# A nanobody against a helical face of CsdE

How does a binder cover exposed hydrophobic side chains when charged ones sit right beside them? Burying the first kind is favorable, while burying the second is costly unless they find polar partners. That was the problem posed by this site on CsdE, a sulfur acceptor protein from Gammaproteobacteria.

The target sequence was: MTELNRNAIQAQLKACTSKEATFKELVSLSKQLERLTDAEKIEENKVKGCESAVWLIERQENGVCSFKADSDAKLMRGVLMVILSLANGHSKAELQATDLAAELNEFNLSSYLTSSRTNGILGILQQIQT

The starting nanobody, of 123 residues, was: QLQLQESGPGLVKPSETLSLTCTVSGGSVSNLFHGWGWIRQPPGKGLEWIGHIYAIGIPEYNPSLENRVTISVDTSKNQFSLKLSSVTAADTAVYYCARLLDVVDYYLTVAVRGQGTLVTVSS

A model of the two together, with the target as the first chain:
């Protein structure tokens, strides 16, 4: 359960053949995101450069990263599910060796990624790799 | 800075269509992660979400209004609009355009809101 199945999420998104289908799938994914508590939604956990509020928390155990994230924007929560599926369960070295933006493009989200500069997605990915 | 400004008639006759436009400056209605929406506040009552639209052309409307509401985006003018058909006195309210982040169980998360414009439905 804590291991999000990247392959299942990728398959579900790649099966979408319209922008409407992709939108509905992102909304469905947003409902699956474990929300942060108010105690976790503090300024030091906020990702800078996002037009919507985004929080990111990293923990490491035995060299393996585990991330939690949240946003007050529904579509961003859907994208965060995809990002967590890419990042969770890996060492920092593995994440640093991976082109996470290119991996994210394989999820049929190109329309949303081309606007990512204004919503801070690249900043989220960069923070994951730091 | 993102700014939103409502425009449109302040007086509408019953049974006619209320039509408002929101002009966006300091940002783009084409941003795919932002919902562009309308909320209203009838006299002496709380805020009511009317609906919103994402740039990909997908609207979400309050079910109580959905049969009368159309929200649209004009990317060439950086505007979005509201049409509410078949108005009655119950539609008298201050109308706000807004960048909406979320609507969950009647709770709105509003990033930016306009100043509001009073629309009165009266003969």

Numbering runs sequentially along each chain, without an antibody scheme. Every mutation was on the binder, and each variant was compared with its parent, the best design up to that point. All structures and shifts in binding were computed, and none was checked by experiment.

## CDR2 and its neighbor, CDR1

The first variant carried Y54F/I58L, both in CDR2. Y54 had rested against the target's F23 and L75, and I58 against its E20 and F23. Next to the parent, this variant was predicted to bind worse. It gave no reliable pose, so the lost hydroxyl, the shifted branch point or both could have been responsible.

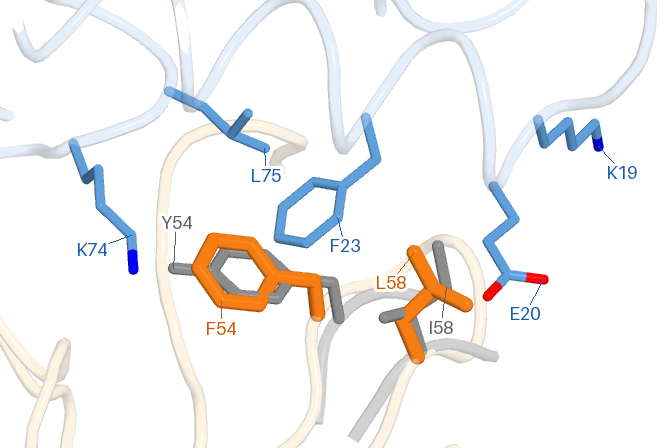
Y54F/I58L near target K19, E20, F23, K74 and L75, with old side chains gray, new ones orange and target residues blue. These views use one predicted model apiece and draw its polar contacts as dashes; the text goes by what most predictions agree on, which may be fewer bonds.

In H34Y/I56V, the CDR1 histidine had touched and hydrogen-bonded to target E51, while the isoleucine had leaned on target F23. The pair appeared beneficial to predicted binding and became the parent. Y34 hydrogen-bonded to target E51 and N119, V56 met target K19, E20 and F23, and binder I58 now reached target K24. Tyrosine's longer reach or a closer fit around valine may have helped, but neither was tested alone.

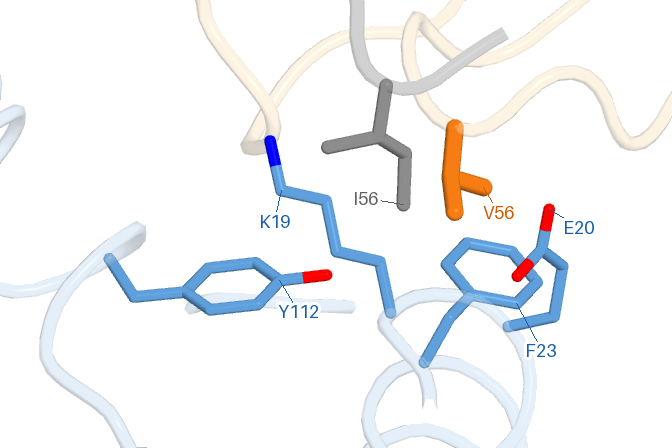
I56V beside target K19, E20, F23 and Y112.

E60P replaced a glutamate that had formed a salt bridge with target K74. Built from the new parent, it was modelled as much the weaker binder. No trustworthy complex emerged. Proline removes the charge and restricts the backbone, and either could have mattered.

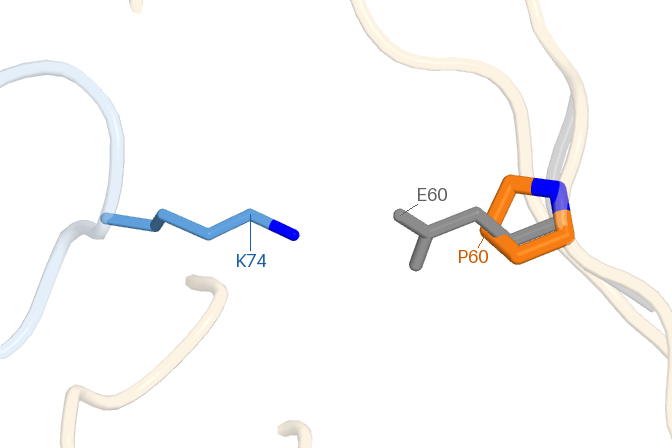
E60P laid onto the parent's pose, near target K74.

I58R put a long, charged side chain where isoleucine had contacted target E20, F23 and K24. The model said it greatly weakened the interface, leaving the pose uncertain. Arginine might have paired with E20, but it probably suited the ring of F23 and the charge of K24 poorly.

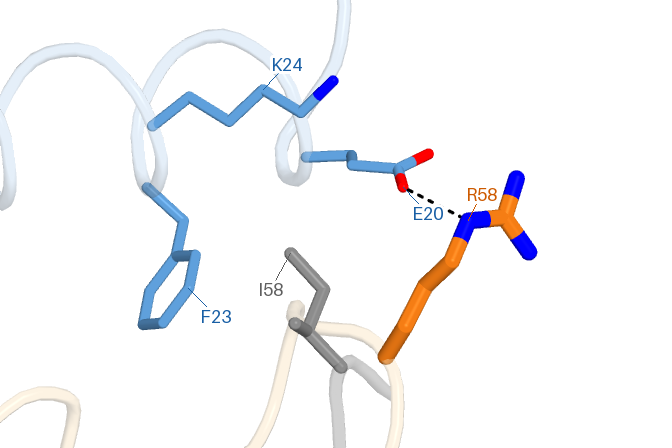
I58R beside target E20, F23 and K24.

I58V trimmed one carbon from that same isoleucine. Next to the parent, it was predicted to bind far worse, again without a dependable pose. Valine is also hydrophobic and beta-branched, which suggested that reach mattered too.

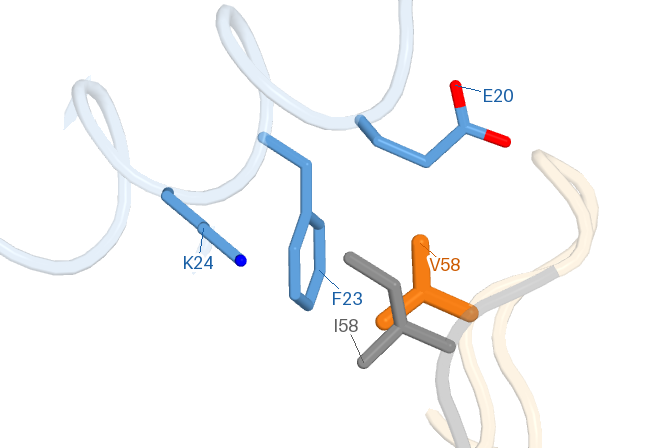
I58V with target E20, F23 and K24.

I58N offered the same target patch a small polar amide. It appeared highly detrimental to computed binding, and the binder could not be placed with confidence. An amide was presumably a poor substitute for hydrocarbon against target F23.

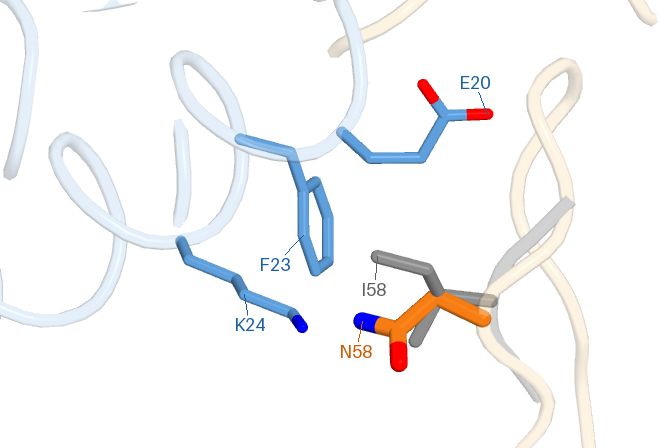
I58N laid onto the parent's pose, near target E20, F23 and K24.

Y54L exchanged the ring lying against target F23 and L75 for an aliphatic branch. Compared with its parent, this variant was predicted to be the weaker binder by far. Its pose was unresolved, but leucine may have lacked tyrosine's flat surface, length or hydroxyl.

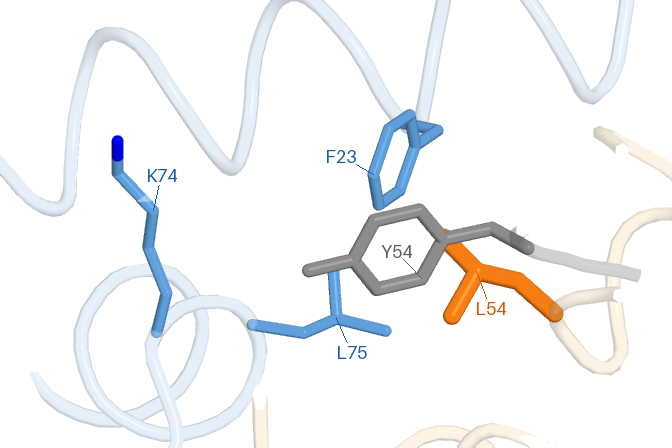
Y54L beside target F23, K74 and L75.

## CDR3 and the loops beside it

I58L/T109L changed the isoleucine at target E20, F23 and K24, along with a CDR3 threonine that had touched target D72. The model said the pair severely weakened the interface, and it offered no convincing pose. Altered branching at 58 or a bulky hydrophobe beside the aspartate could each have contributed.

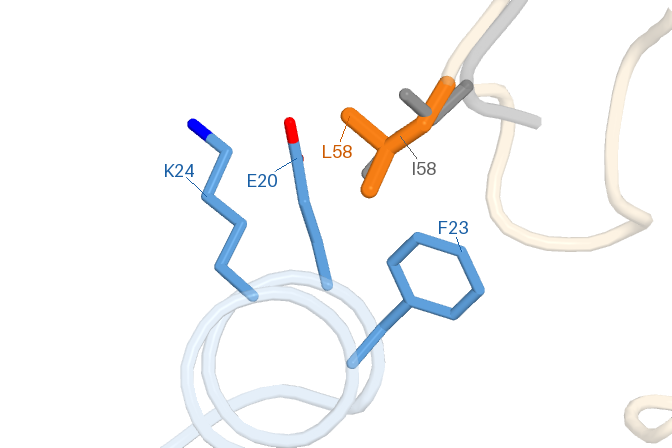
I58L with target E20, F23 and K24.

L100V shortened a CDR3 residue that had made no consistent contact with CsdE. Next to the parent, it was predicted to bind far better, and it was carried forward with H34Y/I56V. Valine made no lasting contact either, although its binder neighbor R99 now lay against target E51. Perhaps the loop sat more favorably, but the contacts alone did not explain so large a gain.

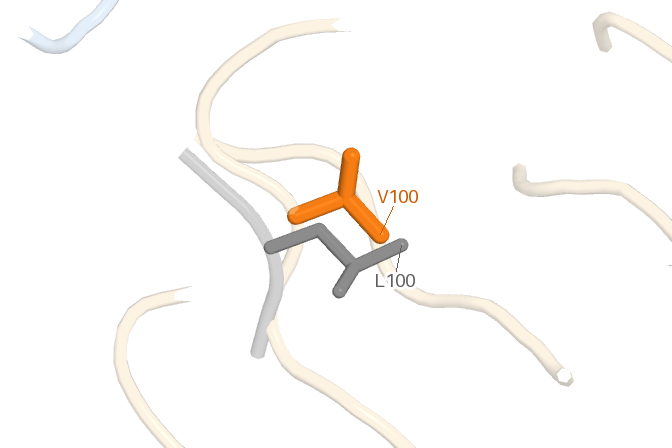
L100V, with no target residue close enough to draw.

N31H altered a CDR1 asparagine that, in this parent, only grazed target E51, S115, T118 and N119. It appeared detrimental to predicted binding. Histidine brushed target S116, T118 and N119, while binder F33 lost its contact with target N119, and binder R99 its packing against target E51. The larger ring may have nudged the loops out of place.

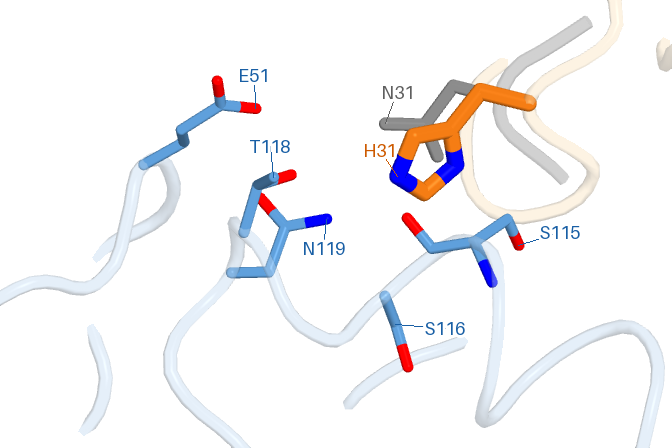
N31H near target E51, S115, S116, T118 and N119.

L101D replaced a leucine that had covered target D72 and A73 and made a backbone-to-backbone hydrogen bond with target K74. Built from the same parent, it was modelled as the weaker binder. The backbone bond survived, but the new carboxylate sat close to D72, making repulsion a likely cause. Contacts also shifted elsewhere: binder Y34, for example, gained target A73 and lost its hydrogen bond to target E51.

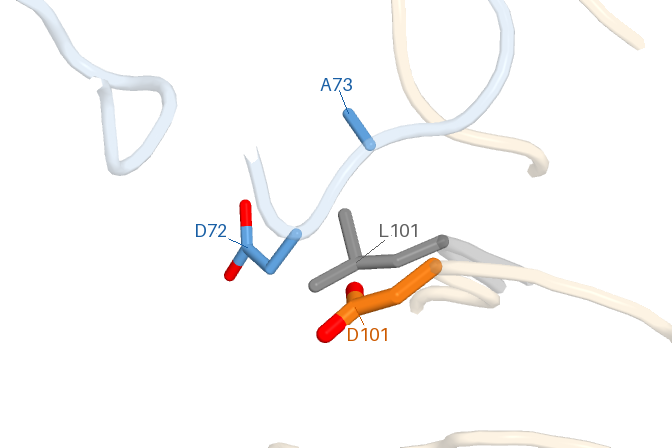
L101D beside target D72 and A73.

## Across the CDR1 and CDR3 surface

F33K/Y34R exchanged two aromatics for positive charges. F33 had nestled among target L75, M76, V79, Y112, S116, N119 and I121. Y34 had lain against target E51 and S52, hydrogen-bonding to E51, N119 and the S52 backbone. The model said the pair sharply weakened the interface, with no credible pose. Burying lysine in a largely hydrophobic pocket was a plausible cost, though arginine's share could not be separated.

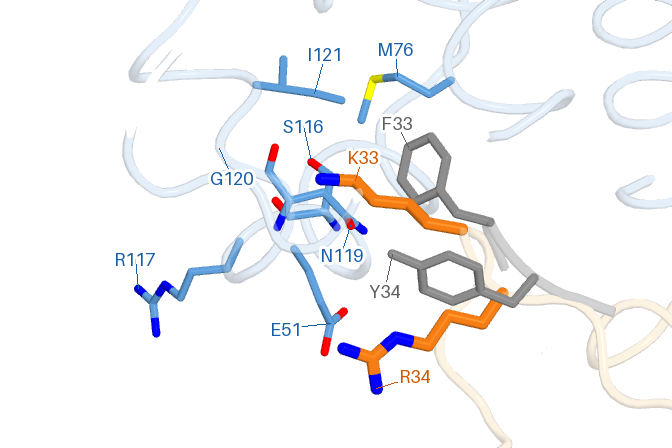
F33K/Y34R laid onto the parent's pose, with target E51, M76, S116, R117, N119, G120 and I121.

D102L put leucine in place of the aspartate that had formed a salt bridge with target R77. Next to the parent, it was predicted to bind far worse. The binder adopted a different pose, in which L102 only skimmed target N119, G123 and Q126. The charge pair had probably helped to set the orientation.

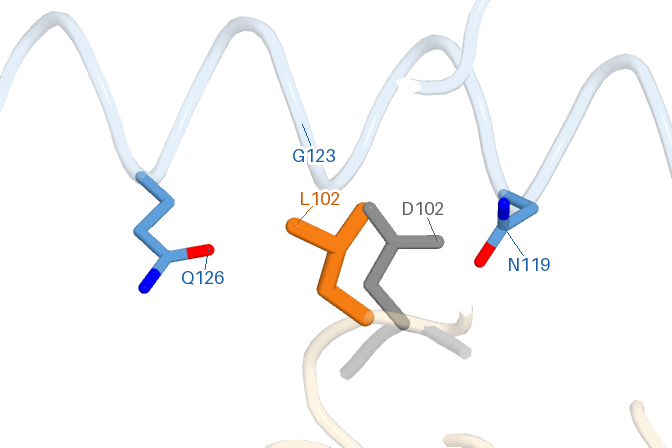
D102L near target N119, G123 and Q126, with the parent laid onto the new pose.

L32I/I58L swapped each residue for its isomer. L32 had contacted target S111 and Y112, and I58 target E20, F23 and K24. The pair appeared strongly detrimental to modelled binding, and no reliable pose was found. Side-chain shape was the likely issue. Every variant containing I58L had fared worse, but each carried a second mutation, so its own effect remained uncertain.

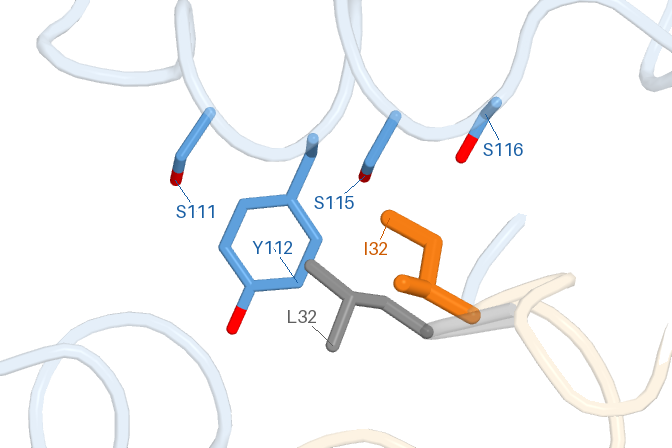
L32I beside target S111, Y112, S115 and S116.

A111D added a charge at a CDR3 position where alanine had made no persistent target contact. Set against its parent, it was predicted to be the stronger binder, and it was kept. The aspartate had no steady target partner either. Binder D102 gained contact with target K74, while binder Y34 lost its hydrogen bond to target E51. An indirect effect on the loop was possible, but these contacts did not settle the cause.

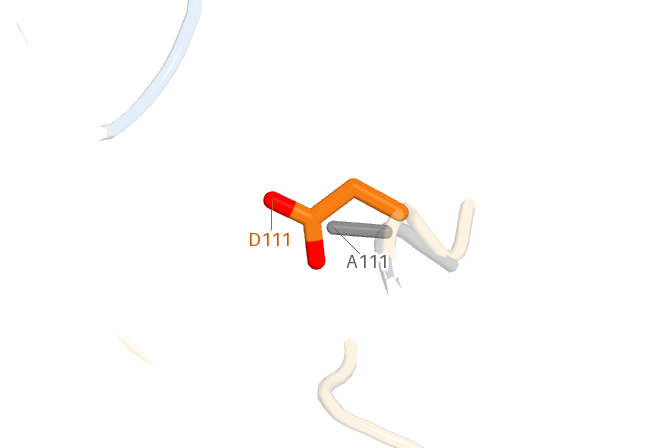
A111D, with no target residue near enough to show.

## The interface as a whole

The best design in the series carried H34Y/I56V/L100V/A111D. It was predicted to bind far better than the start, with a confidently modelled interface.

Its sequence was: QLQLQESGPGLVKPSETLSLTCTVSGGSVSNLFYGWGWIRQPPGKGLEWIGHIYAVGIPEYNPSLENRVTISVDTSKNQFSLKLSSVTAADTAVYYCARVLDVVDYYLTVDVRGQGTLVTVSS

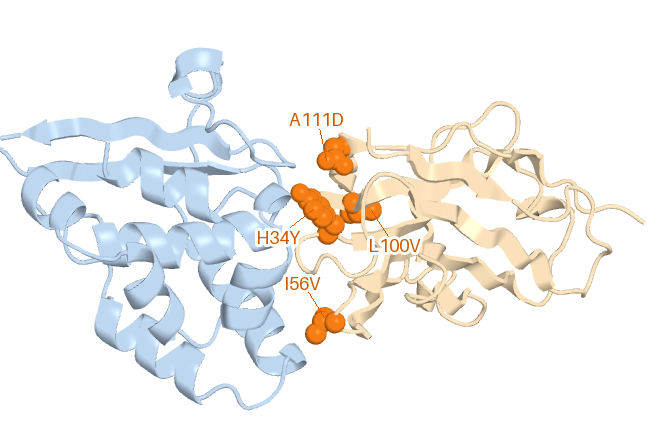
The final complex, with the target pale blue, the binder pale orange and side chains that differ from the start as orange spheres.

So what did this target want? The predictions favored hydrophobic side chains of particular shapes. In CDR1, F33 filled the pocket around target L75, M76, V79, Y112 and I121, with L32 alongside. In CDR2, Y54, V56 and I58 gathered around target F23. In CDR3, L101 covered target D72 and A73 while its backbone bonded to that of target K74.

Around that packing, they favored matched polar groups: binder D102 with target R77, binder R99 with target E51, and hydrogen bonds from binder N31 and Y34 to target N119 and S52, respectively. Away from direct contact, they preferred valine at binder position 100 and aspartate at 111.

On the binder, they argued against a shorter, polar or charged residue at 58, leucine at 54 or 102, proline at 60, histidine at 31, an acid at 101, and paired positive charges at 33 and 34.